Designing a minibinder for the transcriptional repressor MprA

Target, MprA from Pseudomonadota: MSKRIQVPVQSANEPIGNSGIPRLVEMLGLSMRRVAFASTDLLAERLAAHDSTPTRLTALLVIAETPGLKLVELANALGIARSGAVVLVDELEQRGQVKRRPMPGDRRAHSLIATPKGLKILLPLCAVAAECDQQSYGALSQRERQALLKLLDKLVA

Starting binder: MSLEEEYEEAADATADRIDELEEELEESGDEGDEEAEEELDEAEAEAFGPPLPVLRKLVESLHN

Structure prediction before any mutation:
């Protein structure tokens, strides 16, 4: 009779009855990362057909909603470094969607405003974003989406 | 009229107003004048007032 060597299937270290050690998939940060990556990948794919990106669309929206926004305020709103905001504004200016102006009395500060071209392109871009949002999050009811948005706002504030 | 058409009309009006403001500064010869440029910036920011509420409604309606 030949002997077979079999690797033990698994250890006895499985969590016992959920008694105090959450599984990694129940950790909020890991779950949010999984959802965020999937939804951002879809949005990036669809916006690429319109010569845009999720970050560039978000930047244009923030600027359009806040005429005269300072560059540092844009960086803070996007949660990125100032150097990253400079690159985004350069890309938007190159496309004729945003203007930047030096601020009087502070030559290192820049004021930002959307151009008419930037304002007009927002309509189709927002429609794409809304479609992607429905595809990524449509499993949630409208009430659940609003509740989630409020919770996320608490975490960001 | 649809929200899309309302937005496009407001955006066109904003574009026309911004063109007028920049043309007025150019004709006055005050280009580069710090005070005149600040007044232009404020007037342009006000020109964005009308389309913004429509944009917000549009974005809200697309998420419903």
């Amino acid at each position: 009779m030949s002997k077979r060597i079999q690797v033990p299937v698994q250890s006895a270290n499985e969590p016992i009855g959920n008694s105090g050690i959450p599984r990694l998939v129940e950790m909020l940060g890991l779950s949010m990362r999984r959802v965020a990556f999937a939804s951002t990948d879809l949005l990036a794919e669809r916006l690429a057909a319109h010569d845009s990106t999720p970050t560039r669309l978000t930047a244009l929206l923030v600027i359009a909603e806040t005429p005269g926004l300072k560059l540092v305020e844009l960086a803070n709103a996007l949660g990125i470094a100032r150097s990253g905001a400079v690159v985004l504004v350069d890309e938007l200016e190159q496309r004729g969607q945003v203007k930047r102006r030096p601020m009087p009395g502070d030559r290192r500060a820049h004021s930002l405003i959307a151009t008419p071209k930037g304002l007009k392109i927002l309509l189709p871009l927002c429609a794409v974003a809304a479609e992607c949002d429905q595809q990524s999050y449509g499993a949630l009811s409208q009430r659940e989406r609003q509740a989630l948005l409020k919770l996320l706002d608490k975490l960001v504030a | 009229m649809s929200l899309e058409e309302e937005y496009e009309e407001a955006a066109d009006a904003t574009a026309d107003r911004i063109d007028e403001l920049e043309e007025e500064l150019e004709e006055s010869g005050d280009e580069g004048d710090e005070e005149a440029e600040e007044e232009l910036d404020e007037a342009e920011a006000e020109a964005f007032g009308p389309p913004l509420p429509v944009l917000r409604k549009l974005v809200e309606s697309l998420h419903n």

Every structure and ranking here is a computed prediction of how a variant binds, not a measurement.

1. Problem: What do E4->A in the binder's first helix and E34->K and E44->K in its second do? Solution: The variant ranks lower. Neither it nor the starting design is placed reliably on MprA, so contacts cannot explain why. The start remains the template.

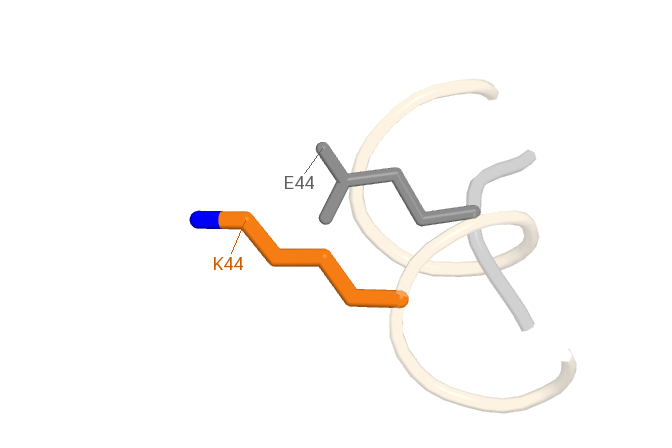
E44->K, with the old binder overlaid on the new pose and no target residue near enough to draw; close-ups show old side chains gray, new ones orange and target residues blue. The close-ups each come from a single predicted structure, whose polar contacts are dashed; the text goes by what most predictions agree on, which may be fewer bonds.

2. Problem: How does P51->N, in the second helix, fare? Solution: It ranks lower and is dropped. Asparagine frees the backbone from proline's ring, but with both poses uncertain, the cause is unclear.

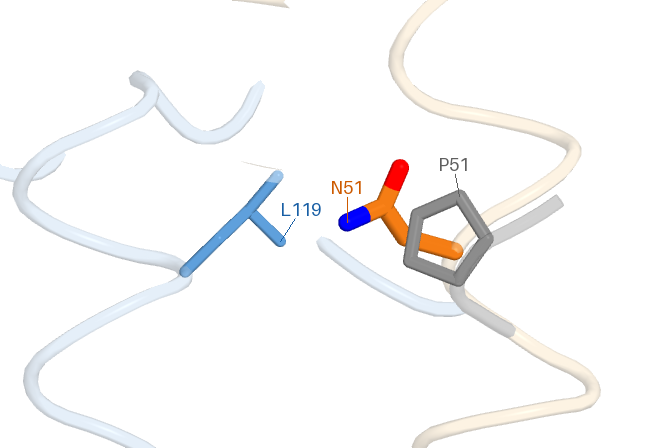
P51->N beside target L119.

3. Problem: What about D41->Y, in the same helix? Solution: This ranks higher and becomes the template. The binder now has a credible pose, although Y41 makes no consistent target contact. Trading a small acid for an aromatic ring may favor docking, but the contacts do not show how.

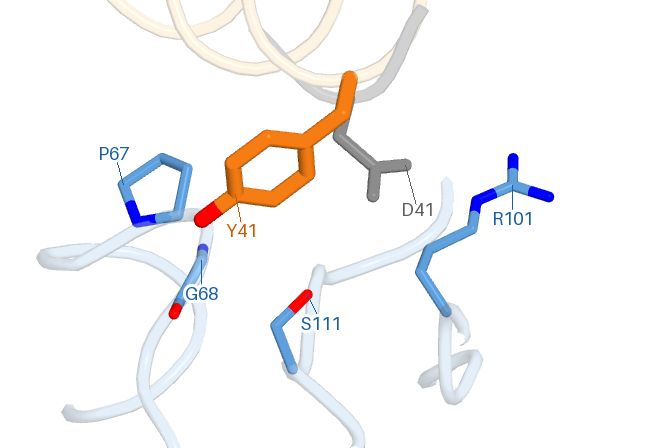
D41->Y with target P67, G68, R101 and S111.

4. Problem: What follows from E8->Q and A15->K in the first helix, with L58->Q in the second? Solution: The variant ranks far lower. In the template, E8 and L58 lie against target L123, and A15 against target P116. Afterward, the pose is uncertain. Polar groups at 15 and 58 may suit these nonpolar surfaces poorly, though no single change can be blamed.

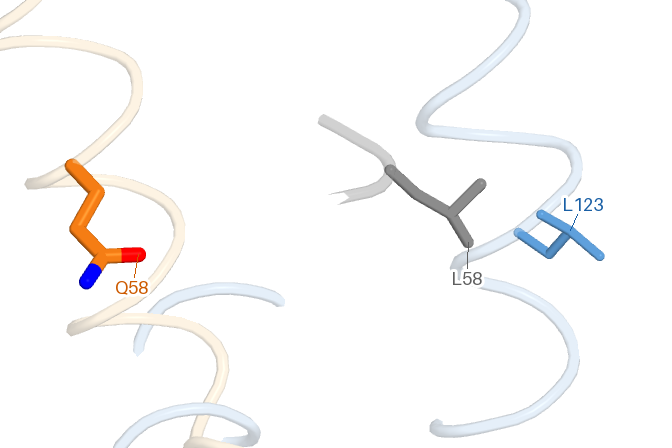
L58->Q near target L123, overlaid on the template's pose.

5. Problem: How does the second helix respond to F48->S? Solution: The rank is about the same, so F48 stays. Its ring covers target P67, I113, A114 and L119, whereas serine only grazes P67 and A114. Binder A11 gains target K120 while binder T14 loses L119. The ring appears dispensable despite its broad reach.

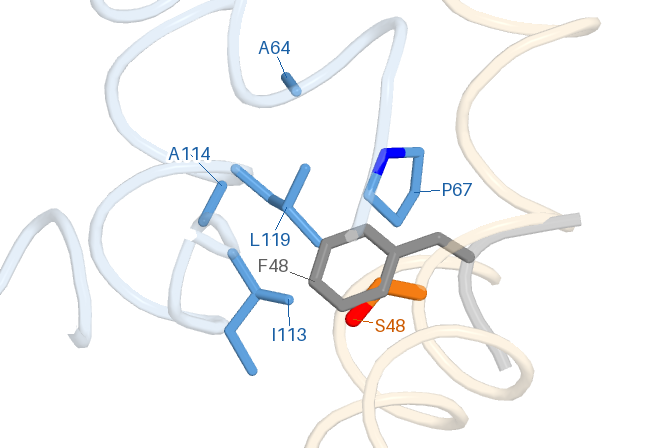
F48->S with target A64, P67, I113, A114 and L119.

6. Problem: What do L52->H and L55->I do to the second helix? Solution: Together they rank far lower. Binder L52 rests against target E65 and binder L55 against target L122, but the variant has no dependable placement. Histidine is more polar, and isoleucine branches nearer the backbone; either could spoil the fit.

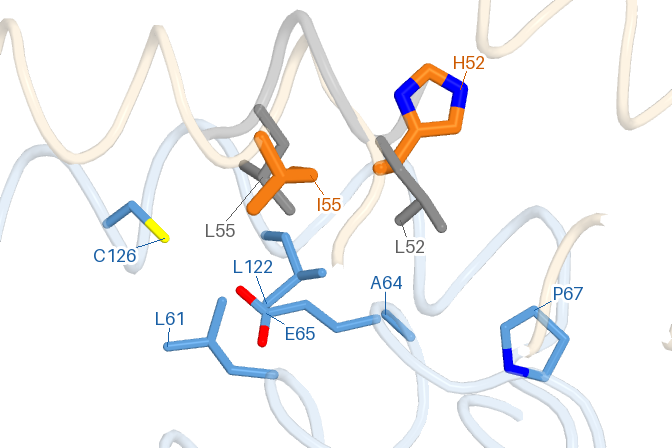
L52->H and L55->I on the template's pose, with target L61, A64, E65, P67, L122 and C126.

7. Problem: What happens with L58->Y, further along that helix? Solution: It ranks higher and is carried forward. Tyrosine keeps leucine's contact with target L123 and reaches A127, plausibly covering more nonpolar surface. Binder L55 also gains L123, while binder Y41 meets target P104 and hydrogen-bonds to the P102 backbone. Binder E22 loses its salt bridge to target R101.

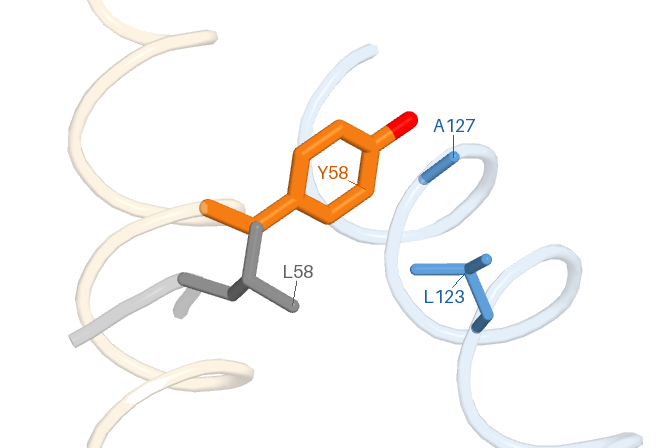
L58->Y with target L123 and A127.

8. Problem: How do E38->L and L52->M, both in the second helix, compare? Solution: The pair ranks higher and joins the template. Their partners are unchanged: target P104 for position 38, target A64 and E65 for position 52. Binder Y58 loses target A127. Leucine may suit the proline ring better, or flexible methionine may settle more snugly, but their effects cannot be separated.

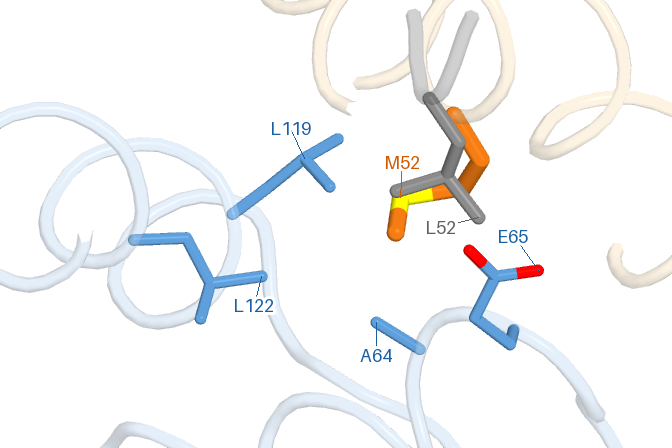
L52->M with target A64, E65, L119 and L122.

9. Problem: What comes of E37->D and L55->E in the second helix, plus N64->H at the binder's tip? Solution: The rank is far lower. In the template, E37 brushes target P104, L55 nestles against target L122, L123 and C126, and N64 hydrogen-bonds to target Q142. The variant cannot be placed with confidence. A charge in that greasy patch is a likely, though unproven, culprit.

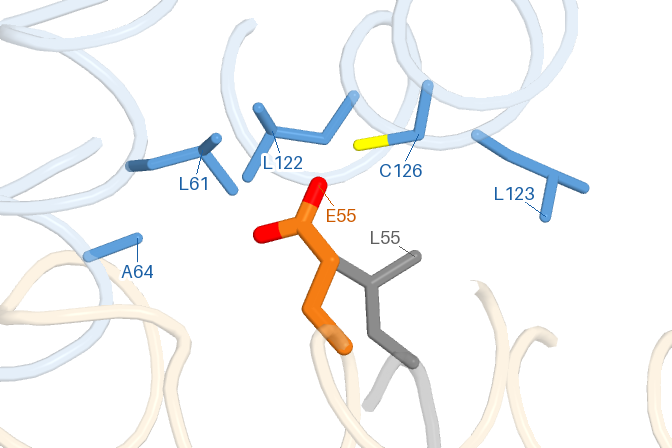
L55->E on the template's pose, with target L61, A64, L122, L123 and C126.

10. Problem: What does H63->Y do at the second helix's end? Solution: It ranks about level and is not kept. Both rings touch target A130 and D133 and hydrogen-bond to D133. Tyrosine adds packing with target Q134 and R145, but the backbone hydrogen bond to R145 goes. Binder L62 gains one to Q134, so the exchanges may balance.

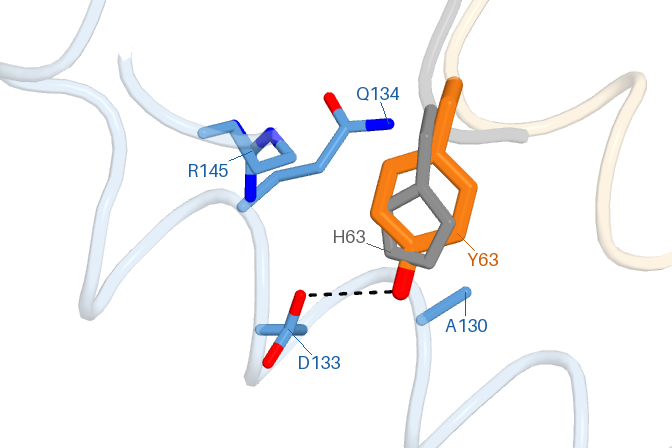
H63->Y with target A130, D133, Q134 and R145.

11. Problem: And E44->Y, midway along the second helix? Solution: This variant ranks lower. Glutamate forms a salt bridge with target R101, while tyrosine leans on R101 and I113. Binder Y41 and Y58 gain contacts, and binder A11 and A45 lose some. The new packing apparently does not repay the lost charge pair.

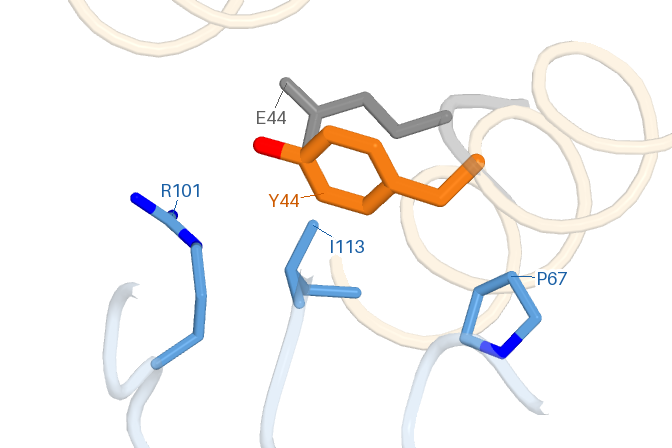
E44->Y with target P67, R101 and I113.

12. Problem: How does the first helix take A15->L? Solution: It ranks far lower. Both side chains touch target P116, and binder E34 and Y58 even gain target G105 and A127. The contacts do not explain the drop; perhaps only a small residue lets this helix sit properly.

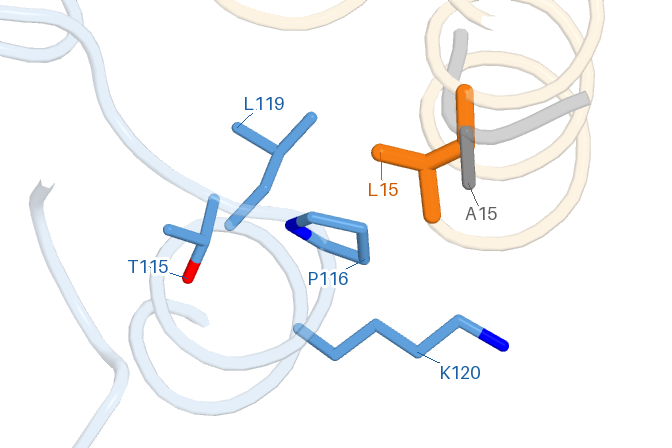
A15->L with target T115, P116, L119 and K120.

13. Problem: What about E8->K in the first helix, with L55->F and L62->Y in the second? Solution: This combination ranks far lower. In the template, E8 meets target L123, L55 meets L122, L123 and C126, and L62 meets A127 and A130. The new pose is unreliable. The larger rings may crowd the target helix, but the charge reversal could also matter.

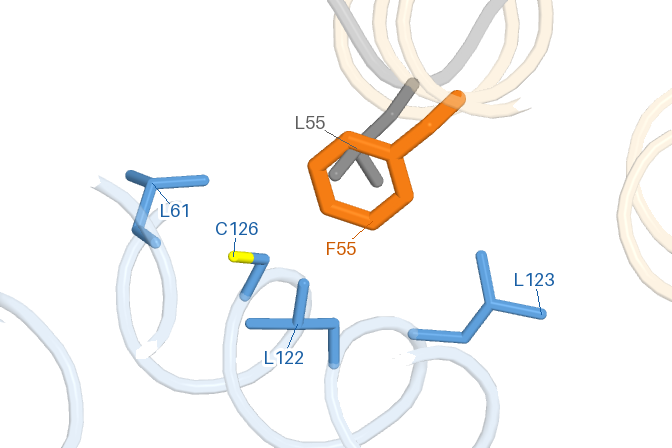
L55->F with target L61, L122, L123 and C126.

14. Problem: What results from E4->P in the first helix and E44->D in the second? Solution: The variant ranks far lower. The binder shifts, moving position 4 from target L123 to Q134. The shorter D44 lacks the salt bridge to target R101, binder Y41 loses R101 and P102, and binder E34 loses P104. Proline may distort the helix, aspartate may fall short, or both.

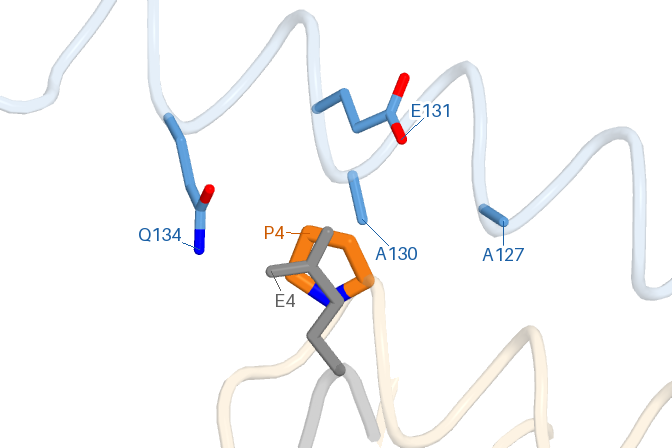
E4->P with target A127, A130, E131 and Q134, the old binder overlaid on the new pose.

15. Problem: What is the effect of E9->A, in the first helix? Solution: The rank is essentially unchanged, and E9 stays. Neither side chain engages MprA consistently, which probably explains the indifference.

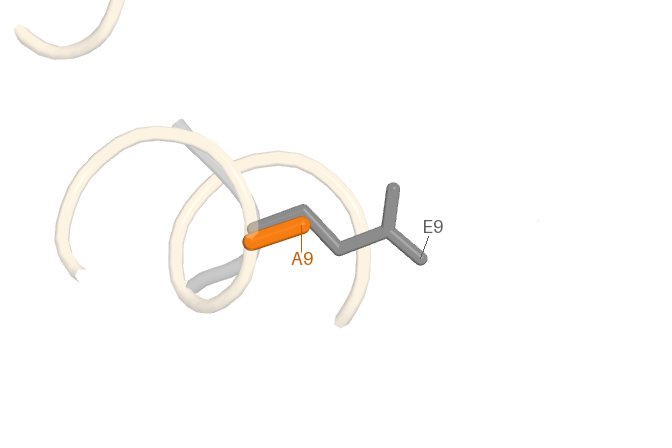
E9->A, with no target residue near enough to draw.

16. Problem: What if D19->A in the first helix accompanies F48->S and H63->Y in the second? Solution: The trio ranks higher and becomes the template. Position 19 has no lasting target contact either way, S48 only skims the surface F48 covered, and Y63 keeps the hydrogen bond to target D133. Binder A11 moves from target L119 to K120, I18 gains P116 and L38 gains R101, while E22 loses K99 and E34 loses P104. F48->S and H63->Y were each neutral earlier, but D19->A is never tested alone, so the gain belongs to the combination.

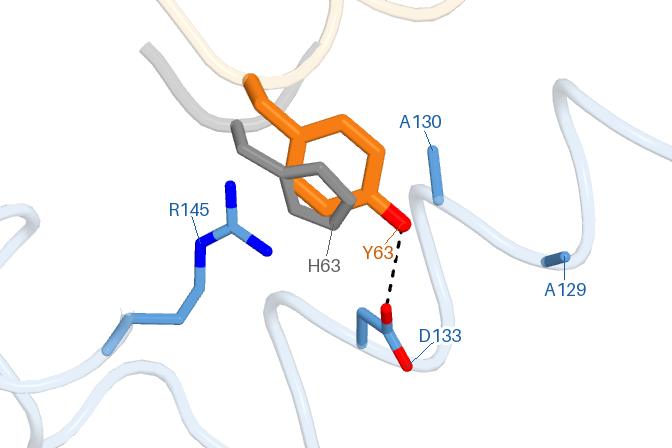
H63->Y with target A129, A130, D133 and R145.

17. Problem: How do T14->F in the first helix and P51->L in the second fare? Solution: They rank far lower. T14 touches target L119 and P51 just reaches it; both replacements press against it, and F14 adds P116. Binder E22 and E44 gain salt bridges, but Y41 loses its hydrogen bonds to the target's S111 and L112 backbone, and L38 loses R101. Extra bulk around L119 may pull these contacts out of line.

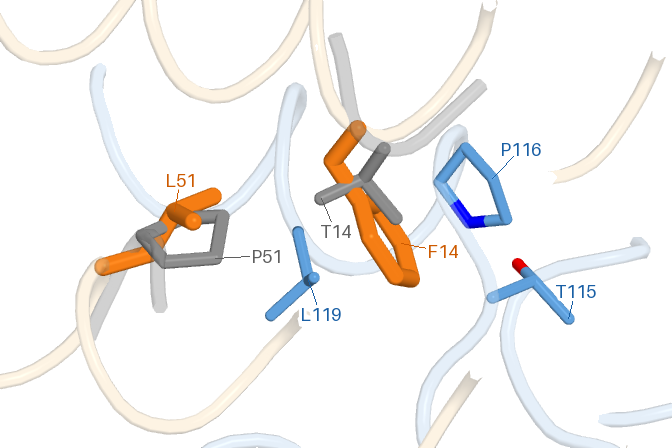
T14->F and P51->L with target T115, P116 and L119.

The best design is variant 16, which ranks far higher than the start and has a confidently predicted interface. It carries D19->A, E38->L, D41->Y, F48->S, L52->M, L58->Y and H63->Y.

Final binder: MSLEEEYEEAADATADRIAELEEELEESGDEGDEEAELELYEAEAEASGPPMPVLRKYVESLYN

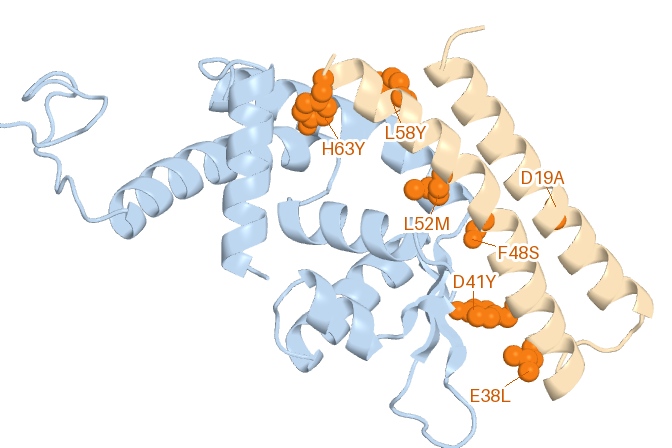
The final complex, target pale blue and binder pale orange, with side chains that differ from the start as orange spheres.

The predictions favor nonpolar cover along MprA's helix from P116 to A130. Binder Y7, M52, L55, Y58, V59 and L62 supply much of it, with a ring favored over leucine at 58. Small binder residues A11, T14 and A15 sit against target K120, L119 and P116.

Polar contacts surround that core. Binder Y41 hydrogen-bonds to the target strand at S111 and L112, with L38 nearby against R101. Binder D12 and E44 pair with target K120 and K99. At the far end, binder position 63 takes histidine or tyrosine to bond with target D133, and binder N64 bonds with target Q142.

The predictions argue against leucine at binder position 15 and tyrosine at 44. With less certainty, since these changes came in groups, they also disfavor replacing L55 or P51, shortening E44, enlarging T14 and putting proline at position 4. Variants that add contacts can still rank lower, so fit seems to matter more than bulk.